# Interface changes in an antibody Fv against an alpha-L-rhamnosidase C-terminal domain-containing protein

The binder covered a patch of strands and adjoining loops, with exposed backbone and scattered charges, on an alpha-L-rhamnosidase C-terminal domain-containing protein from Acidobacteriota. All structures and binding outcomes were computed, not observed.

Target sequence: MLRLVAGIRPAAPQFSEIVIEPHLGHLQNVTATMPHPKGRIDVSYTAQSGGGTSAKIAVPEGVPARLIWKGRTYSLRSGAQTLQLP

Starting Fv: VH: QVHLVQSGAEVKEPGSSVTVSCKASGGSFDDYELSWVRQAPGQGLEWMGGIDLVFDNPTSAQRFQGRVTFTADESTTTVYMDLSSLRSDDTAVYYCAREDLPTIIADGYTPPPLEYSWGQGTLVTVSS VL: EIVMTQSPATLSLSSGERATLSCRASRSVAKDLAWYQQKPGQAPRLLIYDGSKRATGFSARFAGSGSGTEFTLTISSLQSEDSAIYYCQQRYSFRRKTFGQGTKVEIK

Numbering is sequential along each chain. Binder residues are marked VH or VL, and unmarked residues belong to the target. Each round modified the reference, meaning the best design so far.

## Round 1

Methionine in place of VH Phe55, with proline in place of VH Asp56, amounted to a large downgrade in predicted binding. In CDR-H2, the phenylalanine had lain across Asp42 to Ser44 and Lys56 to Ala58, with a backbone hydrogen bond to Arg40, which the aspartate only grazed. No reliable pose emerged, possibly because the flat ring was lost or proline constrained the loop.

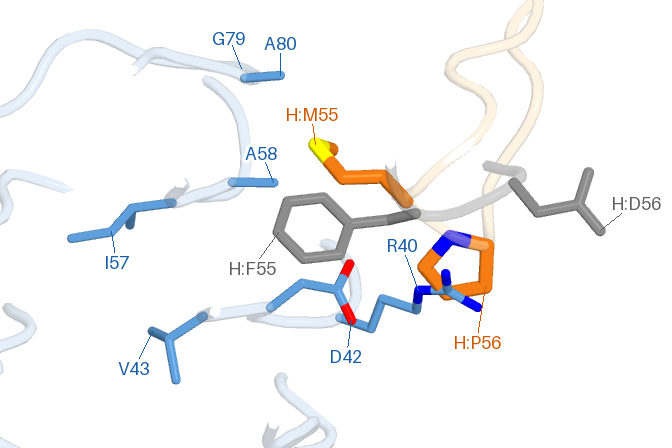
Methionine and proline in place of VH Phe55 and VH Asp56, overlaid on the earlier pose near Arg40 and Ala58, with old side chains gray, new ones orange and target residues blue. These views use one predicted model apiece and draw its polar contacts as dashes; the description keeps to bonds found in a majority of the models.

## Round 2

Isoleucine in place of VH Asp31 and glycine in place of VH Phe55 made the Fv bind far worse in the model, and left its placement uncertain. The CDR-H1 aspartate had only brushed Lys56, so removal of the ring covering the strands was the likelier cause.

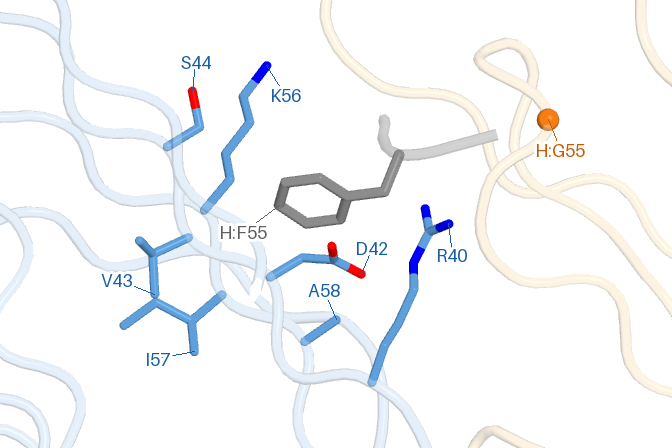
Glycine in place of VH Phe55, overlaid on the earlier pose near Val43 and Ile57.

## Round 3

With tyrosine in place of VH Asp52 and arginine in place of VH Phe55, predicted affinity went down sharply. The aspartate had made marginal contact with Ala58 and Ala80. Tyrosine may have crowded that space, and flexible, charged arginine may have replaced the ring poorly, but there was no dependable pose to check.

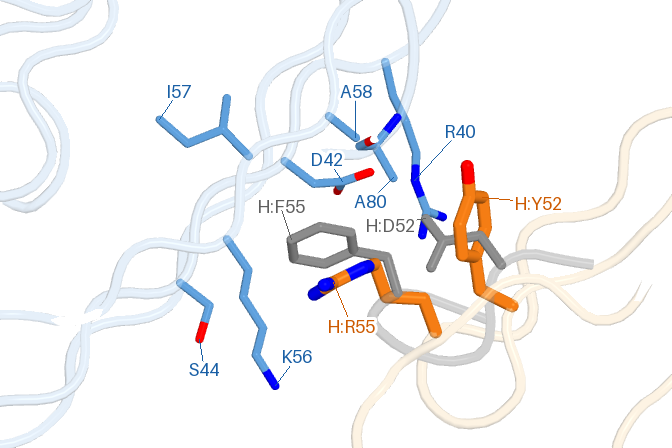
Tyrosine and arginine in place of VH Asp52 and VH Phe55, overlaid on the earlier pose near Ala58 and Ala80.

## Round 4

Once arginine in place of VH Phe55 and leucine in place of VH Ile104 were introduced, the Fv became a much weaker predicted binder. In CDR-H3, the isoleucine had rested against Leu83 and paired its backbone with those of Thr82 and Gln84. The variant could not be placed reliably, and either change could have disturbed contact with the strands.

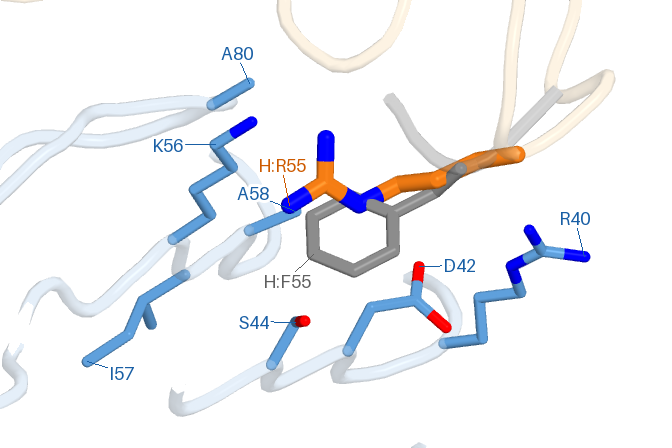
Arginine in place of VH Phe55, overlaid on the earlier pose near Asp42 and Lys56.

## Round 5

Leucine in place of VH Val54, with tyrosine in place of VH Asn57, was a large downgrade to modelled binding. The original residues had leaned on Lys56 and Arg40, respectively. Larger side chains on both sides of VH Phe55 may have fitted poorly, although the pose was too uncertain to tell.

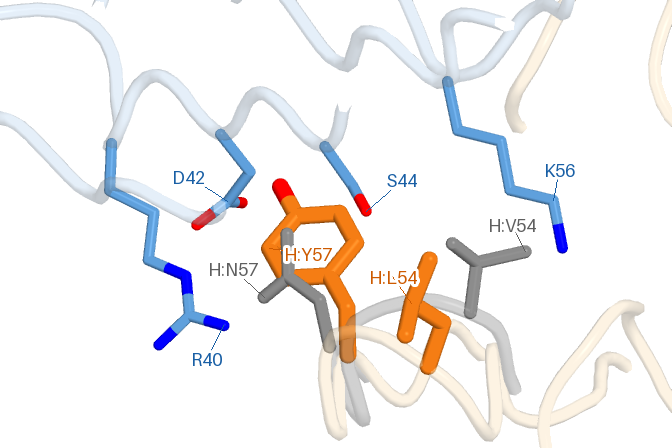
Leucine and tyrosine in place of VH Val54 and VH Asn57, near Lys56 and Arg40.

## Round 6

Aspartate in place of VH Glu33 and glycine in place of VL Arg95 made the Fv bind worse in the prediction, with no trustworthy pose. The glutamate had lacked a steady target partner, whereas the CDR-L3 arginine had met Glu61 through packing and a backbone hydrogen bond. Glycine removed a complementary charge and may have loosened the loop.

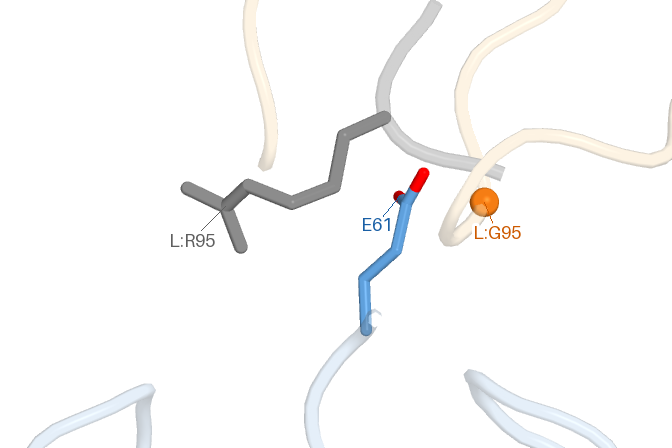
Glycine in place of VL Arg95, overlaid on the earlier pose near Glu61.

## Round 7

With glutamine in place of VH Asn57 and histidine in place of VL Phe94, predicted affinity held roughly steady. Glutamine still lay against Arg40. Histidine kept the ring's contacts with Glu61, Ser78 and Gly79 and added hydrogen bonds to the first two, which perhaps only repaid the cost of displacing water. The starting design remained the reference.

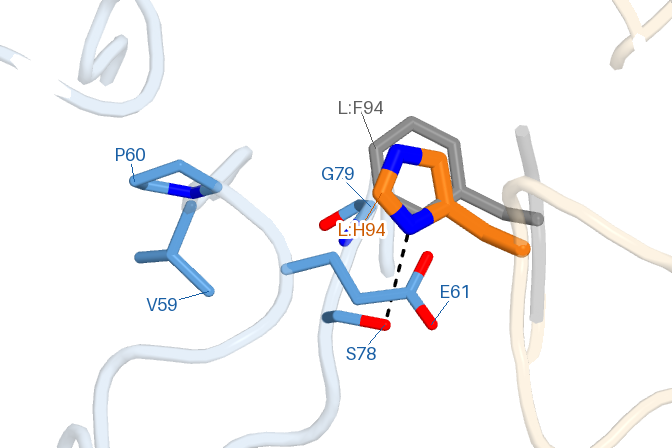
Histidine in place of VL Phe94, near Glu61, Ser78 and Gly79.

## Round 8

Once isoleucine in place of VH Phe55 and tyrosine in place of VH Leu101 were introduced, the modelled Fv became a far weaker binder without a settled pose. The leucine had rested on Ala80 and Thr82. Branched isoleucine may have been the wrong shape to replace a ring, or tyrosine too large for the leucine's site.

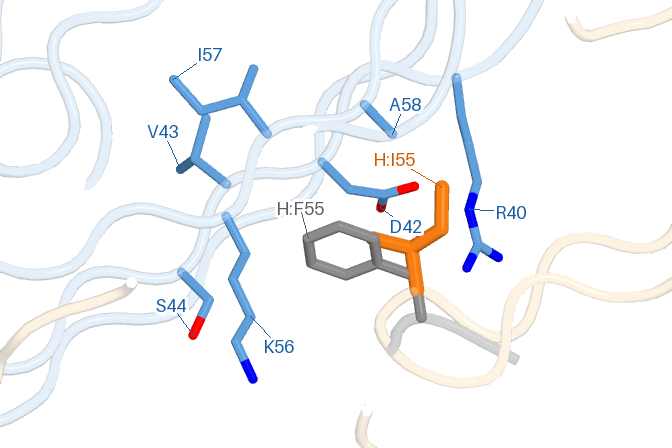
Isoleucine in place of VH Phe55, overlaid on the earlier pose near Val43 and Ala58.

## Round 9

Threonine in place of VH Ile105, with tryptophan in place of VL Phe94, was an upgrade to predicted binding. Threonine gave up isoleucine's contact with Gln84 and only grazed Tyr74. Tryptophan kept Ser78 and Gly79 but exchanged Glu61 for Ala80, and VL Arg95 also stopped packing against Glu61. The broader ring plausibly suited these small residues, though its effect was not isolated. Both changes entered the reference.

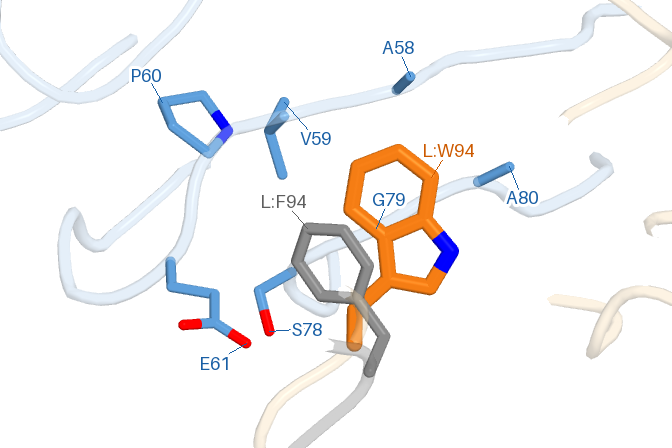
Tryptophan in place of VL Phe94, near Ser78, Gly79 and Ala80.

## Round 10

Arginine in place of VH Asn57 and proline in place of VH Ala106 made the Fv bind better in the model, and both were kept. Where asparagine had simply touched Arg40, arginine added a salt bridge to Asp42 and hydrogen bonds to the backbones of Arg40 and Ala58. These probably outweighed repulsion from Arg40. Proline retained alanine's contact with Tyr74, lost that with Arg72, and may have stiffened CDR-H3. Elsewhere, VH Asp52 settled against Ala80, while VL Trp94 traded Ala80 for Glu61.

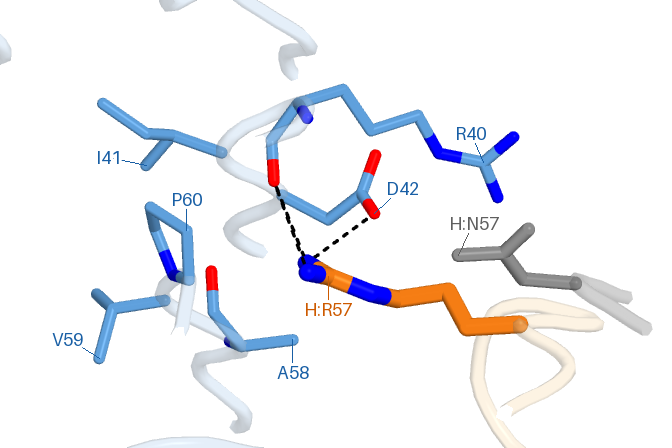
Arginine in place of VH Asn57, near Arg40, Asp42 and Ala58.

## Round 11

With asparagine in place of VH Arg57, aspartate in place of VH Thr105, valine in place of VH Thr110 and phenylalanine in place of VL Trp94, computed affinity fell steeply. Asparagine lost the arginine's salt bridge and hydrogen bonds, a likely contributor. Phenylalanine touched the same residues as tryptophan, and neither aspartate nor valine found a lasting partner. The pose also shifted, parting VH Asp52 from Ala80 and costing VH Pro102 a hydrogen bond to Thr82.

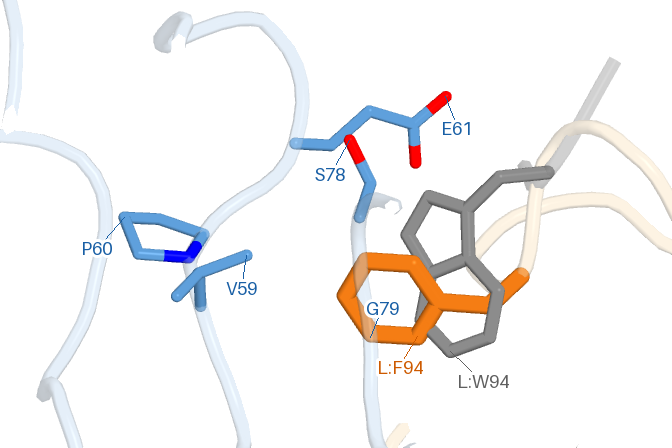
Phenylalanine in place of VL Trp94, near Glu61, Ser78 and Gly79.

## Round 12

Once asparagine was introduced in place of both VH Ile104 and VL Trp94, the Fv became neither clearly tighter nor weaker in the prediction, and the reference stood. The VH asparagine kept the Thr82 backbone pairing and Leu83 contact, but exchanged packing against Tyr74, Arg77 and Gln81 for hydrogen bonds to Gln81 and the Ser75 backbone. The VL asparagine touched only Gly79, while VL Arg96 gained a salt bridge to Glu61. New polar contacts apparently offset the lost packing.

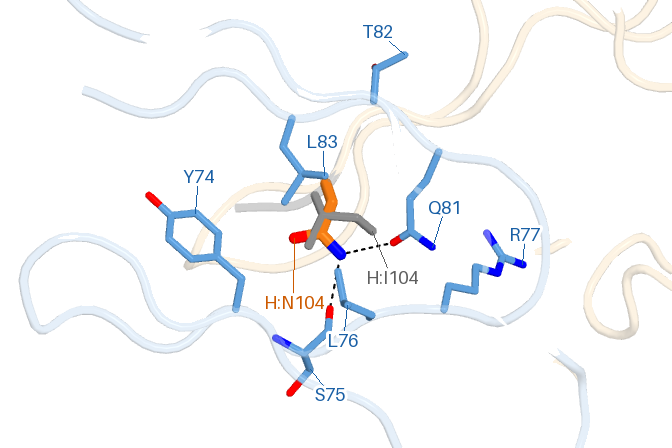
Asparagine in place of VH Ile104, near Ser75, Gln81 and Leu83.

## Round 13

Histidine in place of VH Asp31, with alanine in place of VH Pro106, was a downgrade to expected binding. The aspartate's salt bridge to Lys56, present in this reference, gave way to a hydrogen bond, while alanine still touched Tyr74. Lost charge pairing, a more flexible loop, or both could have been responsible.

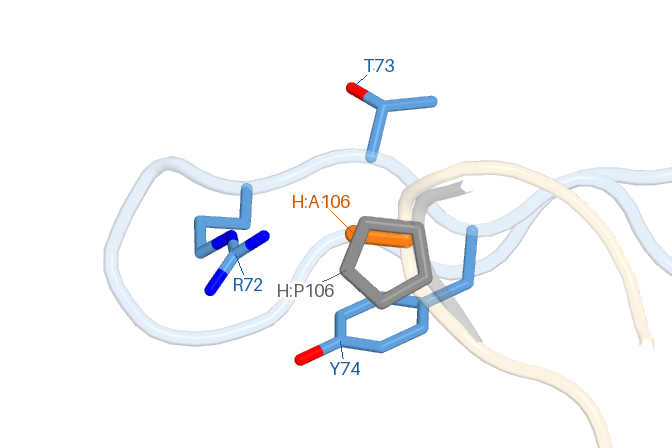
Alanine in place of VH Pro106, near Arg72 and Tyr74.

## Round 14

Valine in place of VH Asp52, glutamine in place of VH Tyr109, and glutamate in place of both VL Asp32 and VL Arg95 made the Fv bind better in the model. Valine kept the Ala80 contact, offering that methyl group a nonpolar neighbour. The longer VL Glu32 preserved the salt bridge to Arg77 and also lay against it. These features may have outweighed the losses: glutamine dropped tyrosine's contact with Arg77, VL Glu95 scarcely reached Glu61, and VL Trp94 no longer packed there. All four changes were carried forward.

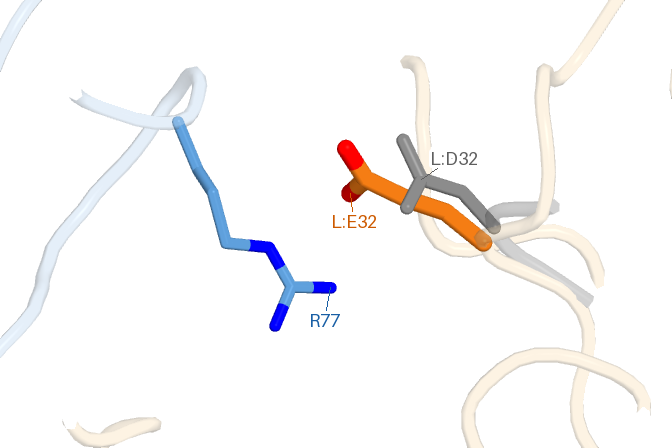
Glutamate in place of VL Asp32 beside Arg77, with the old binder overlaid on the new pose.

## Round 15

With asparagine in place of both VH Asp30 and VH Asp56, predicted affinity went up, and both changes were kept. VH Asn30 only skimmed Lys56, as before, and VH Asn56 lost a faint contact with Arg40. These local contacts did not explain the gain, although VL Trp94 acquired a hydrogen bond to the Val59 backbone.

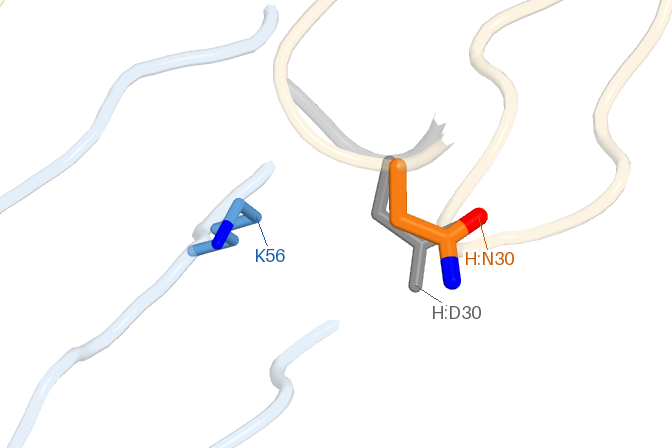
Asparagine in place of VH Asp30, near Lys56.

## What the target favored

The round 15 design was the best overall, with a confidently modelled interface and far better predicted binding than the start.

Final Fv: VH: QVHLVQSGAEVKEPGSSVTVSCKASGGSFNDYELSWVRQAPGQGLEWMGGIVLVFNRPTSAQRFQGRVTFTADESTTTVYMDLSSLRSDDTAVYYCAREDLPTITPDGQTPPPLEYSWGQGTLVTVSS VL: EIVMTQSPATLSLSSGERATLSCRASRSVAKELAWYQQKPGQAPRLLIYDGSKRATGFSARFAGSGSGTEFTLTISSLQSEDSAIYYCQQRYSWERKTFGQGTKVEIK

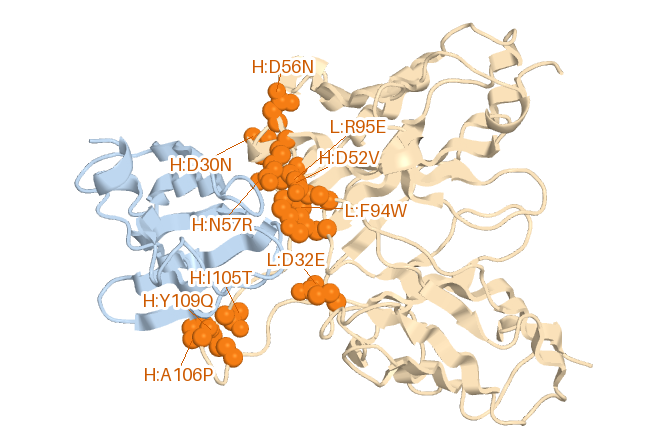
The final complex, with the target pale blue, the binder pale orange and side chains that differ from the start as orange spheres.

The predictions favored phenylalanine at VH 55, spanning the strands around Val43 and Ile57, with small nonpolar residues at VH 52 and VH 54. In CDR-H3, they favored backbone pairing of VH Pro102 and VH Ile104 with Thr82, flanked by VH Leu101 on Ala80 and VH Pro106 on Tyr74.

The preferred design also matched charges: VH Arg57 with Asp42, VH Asp31 with Lys56, VL Glu32 and VL Asp50 with Arg77, and VL Arg27 with Glu61. Tryptophan at VL 94 covered Ser78 and Gly79, although this position and VH 104 tolerated polar residues when new polar contacts formed.

The predictions argued against replacing VH Phe55, enlarging VH 54 together with an aromatic at VH 57, pairing glycine at VL 95 with aspartate at VH 33, and giving up the salt bridges to Asp42 or Lys56. Because every round combined changes, preferences at single positions remained inferences.